# Mutating a nanobody against the OmpA-like domain of MotY

The starting design is a 123-residue nanobody that sits across the strands and a neighbouring helix of the OmpA-like domain of MotY, a sodium-type flagellar protein from Vibrio parahaemolyticus.

Target sequence: YSFEDIAFTILHYERQGDQLTKASKKRLAQIADYVRHNQDIDLVLVATYTDSTDGKSESQSLSERRAESLRTYFESLGLPEDRIQVQGYGKRRPIADNGTPIGKDKNRRVVISLGRTQ

Starting binder: EVQLVESGGGLVQPGGSLRLSCAASGFSISGYKAIGWVRRAPGKGEELVAYIIVGFRATWYADSVKGRFTISADISKNTAYLQMNSLRVEDTAVYYCARIKRFYGGGGEYDYWGQGTLVTVSS

Here is the predicted structure of the unmutated complex.
């Protein structure tokens, strides 16, 4: 993978539970492998989002748990804690119509951004 | 040496606005270090209210301030700003600029702090 192919990735959750889709789990492993083999990556930024199913407080708590789970995943692979930043956004910043099941699928997501100093 | 120096605090009536500044030195705010604002009020502990990572153009806001506060940065001045609108009595606190080492659960670990600037919202 080139940096441009992997520097910005959106992953999706299953409709129920806290699991990423199978395709997203595979892509997450690809990102993790890239970061382990590329020491010029200064920061991995992980932003998590929910759909609009739950209230604001519940959605925020869920996204925070998802974000911390992803931090633990990257740390278990040996990434230093100061190279990983995670944040939960709850149901903020929808990218699709929460009034449809397909739109909710798109909103249940993780955005992973890789930063490097050129 | 990293230093963060806040300014812009003061007394304001409910519904009013203030802009806080955080002048940074010893590192560039244009990179991937998160710069944020933490507030402390008597009897309420500390709250991370907002942060920015300039290199990603990424921002985050606590629910208590979302829609009212806006964090931004001016790279040429190496300075972060917190625009606080529609201020409420419960926003009264000492506001600290901080560099965030690790964020989690509405709080964080911070490696550098400023001295703080007092914001009082009172009629």
């Amino acid at each position: 993978y080139s940096f441009e192919d992997i520097a910005f990735t959106i992953l999706h959750y299953e409709r129920q539970g806290d699991q990423l889709t199978k395709a997203s789990k595979k892509r997450l492993a690809q990102i993790a492998d890239y970061v382990r083999h590329n020491q010029d990556i200064d920061l991995v930024l992980v932003a998590t989002y929910t759909d609009s199913t739950d209230g604001k407080s519940e959605s925020q708590s869920l996204s925070e748990r998802r974000a911390e789970s992803l931090r633990t995943y990257f740390e278990s692979l040996g990434l230093p804690e100061d190279r990983i930043q995670v944040q939960g956004y709850g149901k903020r910043r929808p990218i699709a119509d929460n009034g449809t099941p397909i739109g909710k699928d798109k909103n249940r997501r993780v955005v992973i951004s890789l930063g490097r100093t050129q | 040496e990293v230093q963060l120096v806040e300014s812009g605090g003061g007394l304001v009536q409910p519904g009013g606005s203030l802009r806080l500044s955080c002048a940074a030195s010893g590192f560039s705010i244009s990179g991937y270090k998160a710069i944020g604002w933490v507030r402390r009020a008597p009897g309420k502990g500390e709250e991370l209210v907002a942060y920015i990572i300039v290199g990603f153009r990424a921002t985050w806001y606590a629910d208590s301030v979302k829609g009212r506060f806006t964090i931004s940065a001016d790279i040429s001045k190496n300075t972060a700003y917190l625009q606080m609108n529609s201020l409420r009595v419960e926003d009264t606190a000492v506001y600290y600029c901080a560099r965030i080492k690790r964020f989690y659960g509405g709080g964080g670990e911070y490696d550098y702090w400023g001295q703080g600037t007092l914001v009082t919202v009172s009629s």

Numbering runs sequentially along each chain and follows no antibody scheme. All structures and binding outcomes here are computational estimates, and none has been measured.

The binder's Y32 in CDR1, with I53 and F56 in CDR2, covers a patch around target L43, L45 and G115. Binder Y51 and W60 meet target Q87, and framework D63 pairs with target R92. From CDR3, R102 forms salt bridges with target E75 and E81.

Each step mutates the best design so far, called the reference, and is judged against it.

## F56W

Is F56W predicted to be favourable or unfavourable for binding?

Unfavourable. Binder F56 rests against target L43, L45, S113, L114 and G115, whereas the tryptophan variant has no reliable pose. The larger ring may not fit this patch. The starting design remains the reference.

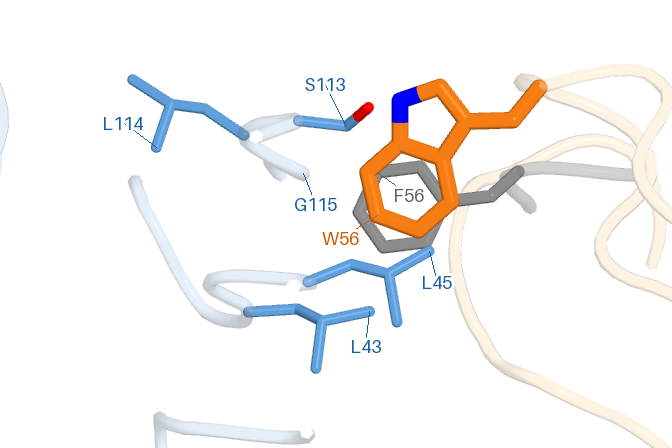
F56W is shown with target L43, L45 and S113 to G115, with the old side chain gray, the new one orange and target residues blue. These views use one predicted model apiece and draw its polar contacts as dashes; the text counts only contacts that most of the models share.

## Y32N

Is complex formation predicted to be favoured or disfavoured by Y32N?

Disfavoured. Binder Y32 lies against target L43, G115 and R116, and with asparagine the binder's placement becomes uncertain. A short polar amide probably cannot cover the same surface, and Y32 stays.

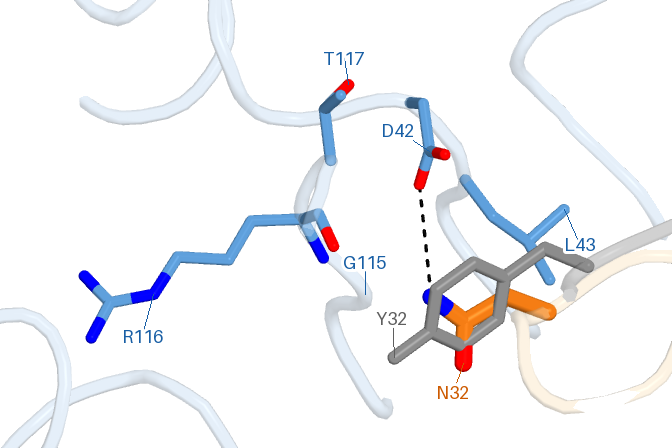
Y32N is shown with target D42, L43, G115, R116 and T117.

## R102D

Does R102D strengthen predicted binding?

No, it weakens it. Binder R102 pairs with target E75 and E81, despite lying against the target's positive R71. Aspartate yields no dependable pose, plausibly because it would bring a negative charge to two glutamates. The reference is unchanged.

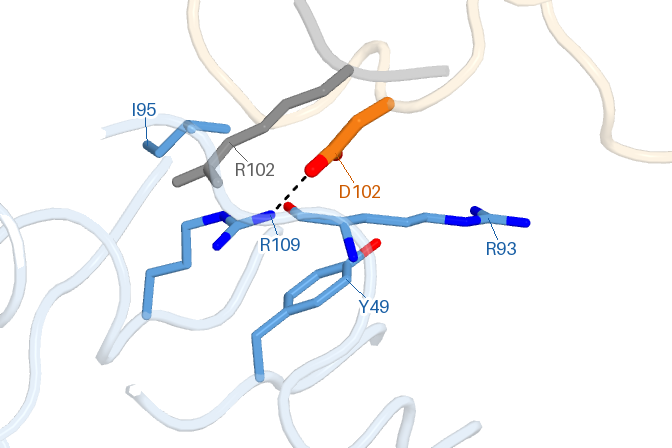
R102D is shown with the old binder laid onto the new pose, near target Y49, R93, I95 and R109.

## R102Q

Is R102Q expected to be favourable or unfavourable for binding?

Unfavourable. Neutral glutamine cannot make arginine's salt bridges to target E75 and E81, and this variant also lacks a trustworthy pose. That suggests avoiding repulsion is not enough: arginine's charge or reach matters. The binder keeps R102.

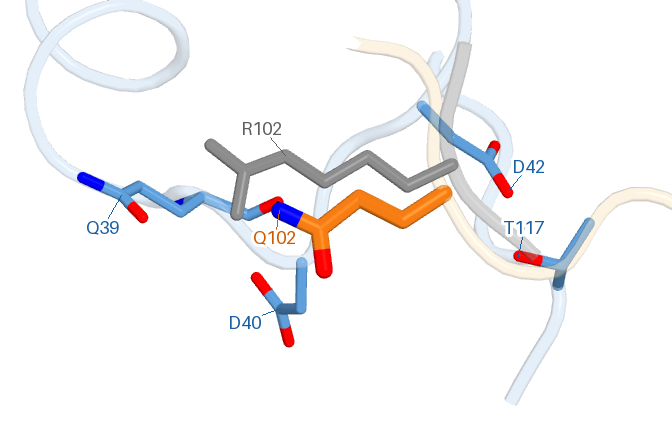
R102Q is shown with the old binder laid onto the new pose, near target Q39, D40, D42 and T117.

## A34N

Is modelled complex formation favoured or disfavoured by A34N?

Favoured. Binder A34, in CDR1, has no consistent target contact, while asparagine forms a hydrogen bond with Q85 on a target strand. Reaching this residue probably explains the gain. The A34N design becomes the reference.

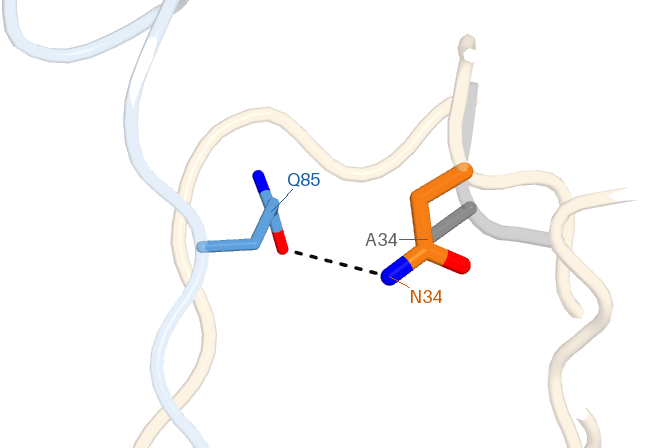
A34N is shown with target Q85.

## Y32T

Does Y32T strengthen predicted binding?

No, predicted binding gets much weaker. The ring that covers target L43, G115 and R116 is gone, and no convincing pose emerges. Like asparagine, threonine may be too short to span that surface. The mutation is dropped.

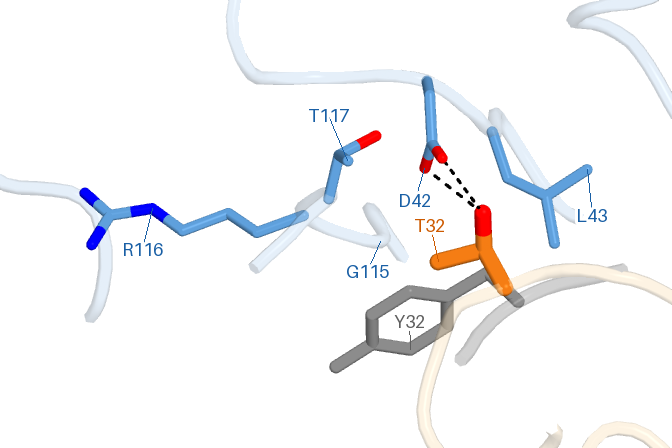
Y32T is shown with target D42, L43, G115, R116 and T117.

## G106P

Is G106P computed to be favourable or unfavourable for binding?

Strongly unfavourable. Binder G106, in CDR3, has no lasting target contact and the variant cannot be placed reliably, so contacts do not explain the loss. Proline restricts the backbone and might distort the loop. The reference stands.

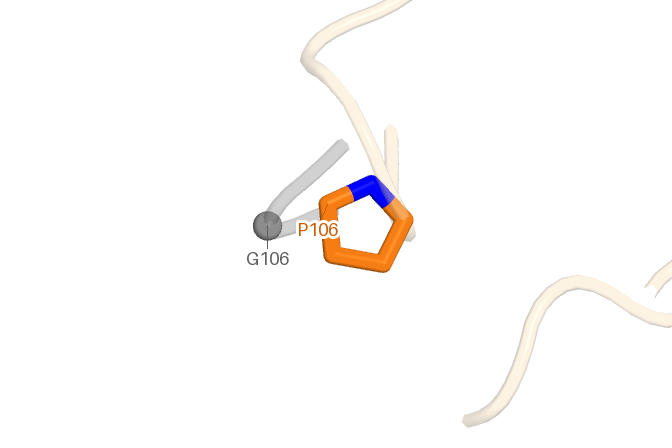
G106P is shown with the old binder laid onto the new pose and no target residue close enough to draw.

## F103I and Y104S

Is complex formation predicted to be favoured or disfavoured by F103I with Y104S?

Favoured. In the reference, binder F103 leans on target Q87 and hydrogen-bonds to target R71 through the backbone. Isoleucine keeps that bond but gives up the Q87 contact. Binder residue 104 only grazes target E68 and R71, whether tyrosine or serine.

These contacts offer no clear reason for the gain, and neither mutation can be credited alone. Both join A34N in the new reference.

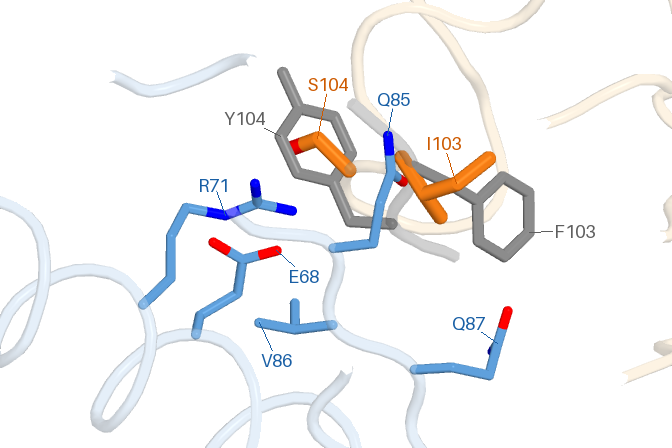
F103I and Y104S are shown with target E68, R71, Q85, V86 and Q87.

## K101Q

Does K101Q strengthen modelled binding?

No, it weakens it. Binder K101 brushes target D82 and Q85, and glutamine brushes only Q85. Next door, binder R102 trades its salt bridges with target E75 and E81 for one with E68, while binder T59 loses a backbone hydrogen bond to target Y89.

Binder Y32 gains a hydrogen bond to the target's R116 backbone and binder I53 gains contact with target L45, but these apparently do not compensate. The binder retains K101.

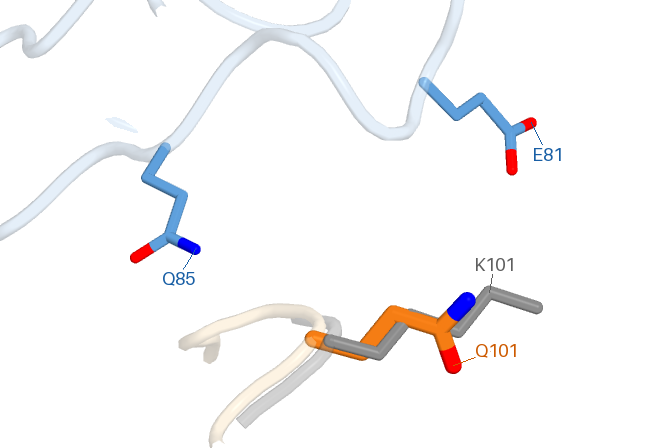
K101Q is shown with target E81 and Q85.

## K101N

Is K101N predicted to be favourable or unfavourable for binding?

Neither; it looks neutral. Asparagine keeps lysine's faint contacts with target D82 and Q85 and adds one with E81. Binder Y32 gains a hydrogen bond to the target's R116 backbone and contact with T117, while binder I103 loses its backbone bond to target R71. Binder K66 nears the like-charged target K56, but binder E109 leaves target E81.

These shifts may cancel, and the reference stays. Since asparagine is also uncharged, charge loss alone seems insufficient to explain K101Q.

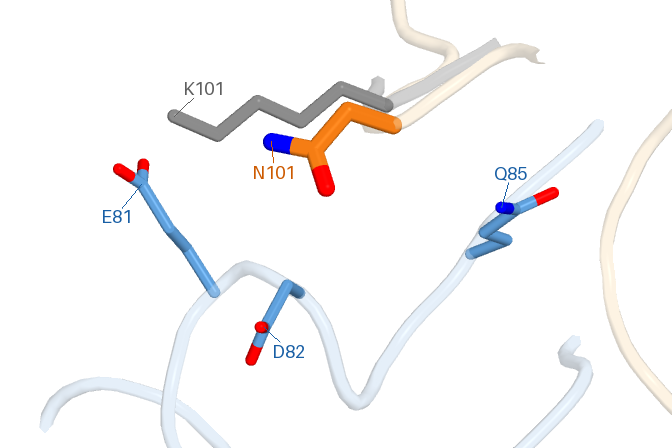
K101N is shown with target E81, D82 and Q85.

## R102Y

Is complex formation expected to be favoured or disfavoured by R102Y?

Strongly disfavoured. Tyrosine offers bulk but cannot replace the salt bridges to target E75 and E81, and the pose becomes unreliable. Together with aspartate and glutamine, this points to a need for a long, positive side chain. Binder R102 stays.

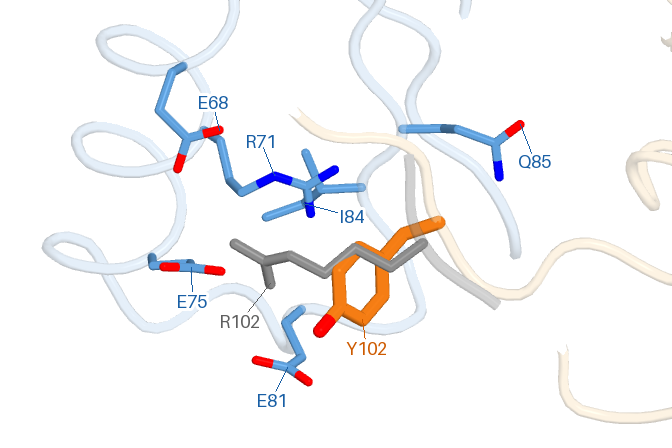
R102Y is shown with target E68, R71, E75, E81, I84 and Q85.

## Y32F and A58I

Do Y32F and A58I together strengthen predicted binding?

No, they weaken it greatly. In the reference, binder Y32 covers target L43, G115 and R116, and binder A58 just reaches target L45. The double mutant has no dependable placement. The tyrosine hydroxyl may matter, or isoleucine may crowd the interface, but this step cannot separate the two. Neither is kept.

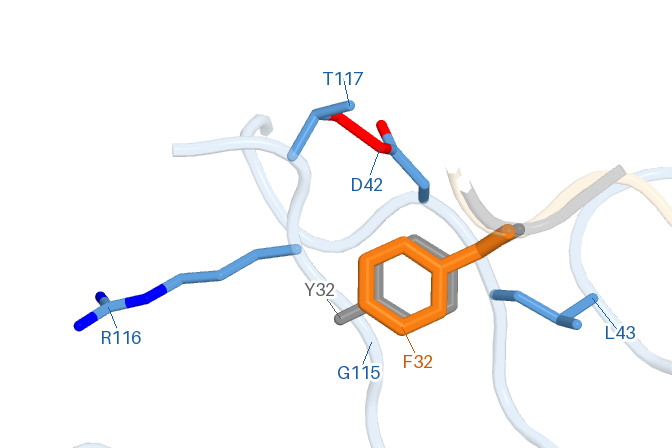
Y32F is shown with target D42, L43, G115, R116 and T117.

## G106S

Is G106S computed to be favourable or unfavourable for binding?

Favourable. Where glycine has no regular partner, serine makes glancing contact with target E64. Elsewhere, binder D63 settles against target K56, and binder K101 against target E81. So light a direct contact suggests an indirect benefit, perhaps a loop shape that serine supports and proline does not. G106S enters the reference.

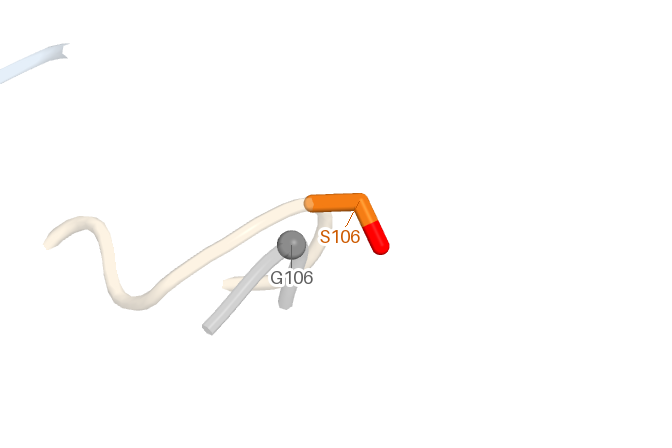
G106S is shown with no target residue close enough to draw.

## N34P and E109Y

Is modelled complex formation favoured or disfavoured by N34P with E109Y?

Favoured. Binder N34 by now only skims target Q85, whereas proline sits against it. Binder Y109 has no persistent target contact, but replacing glutamate removes a negative charge near target E81.

Salt bridges appear from binder K33 to target D82 and from binder R102 to target E68, and binder I53 meets target L45. Binder T59, D63 and K101 lose, respectively, a backbone bond to target Y89 and packing against target K56 and E81. Closer packing and reduced repulsion could both contribute, though neither mutation is tested alone. Both are carried forward.

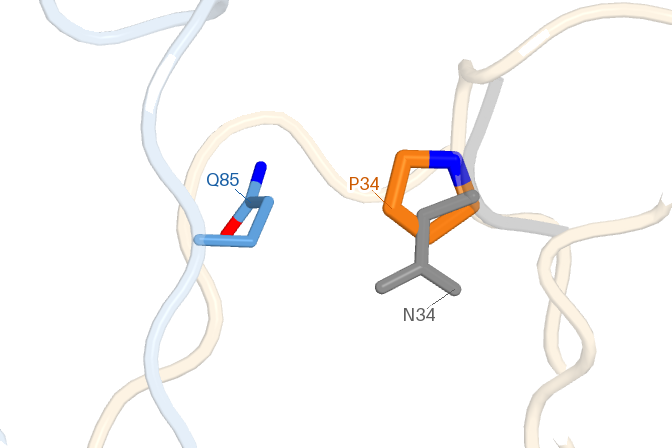
N34P is shown with target Q85.

## The resulting design

The best design overall carries A34P, F103I, Y104S, G106S and E109Y. It is predicted to bind far better than the start, with a confidently modelled interface.

Final binder: EVQLVESGGGLVQPGGSLRLSCAASGFSISGYKPIGWVRRAPGKGEELVAYIIVGFRATWYADSVKGRFTISADISKNTAYLQMNSLRVEDTAVYYCARIKRISGSGGYYDYWGQGTLVTVSS

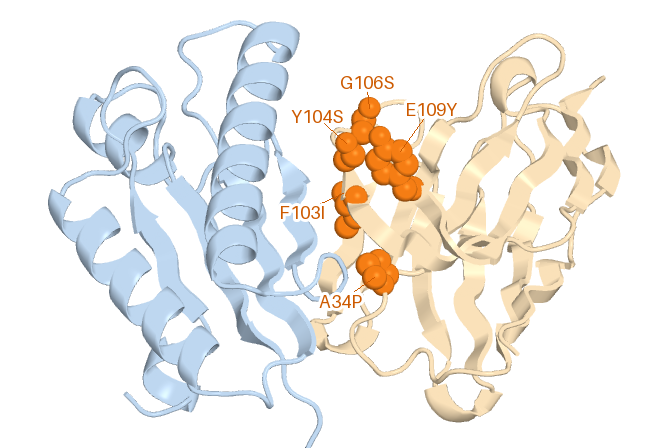
The final complex is shown with the target pale blue, the binder pale orange and side chains that differ from the start as orange spheres.

## What this target wants from a binder

The predictions favour tyrosine at binder position 32 and phenylalanine at 56, covering the target's L43, L45 and G115 patch alongside binder I53. They also favour arginine at 102, facing target E81 and a helix glutamate, E68 or E75. Binder Y51 and W60 at target Q87, and binder D63 at target R92, also form part of the interface, though no step tests them.

The preferred design puts compact proline at binder position 34 and isoleucine at 103 against target Q85, with serines at 104 and 106 and uncharged tyrosine at 109. Of these, only S106 is tested alone.

The predictions argue against short polar residues at binder position 32, Y32F combined with A58I, tryptophan at 56, glutamine at 101, loss of the positive side chain at 102, and proline at 106.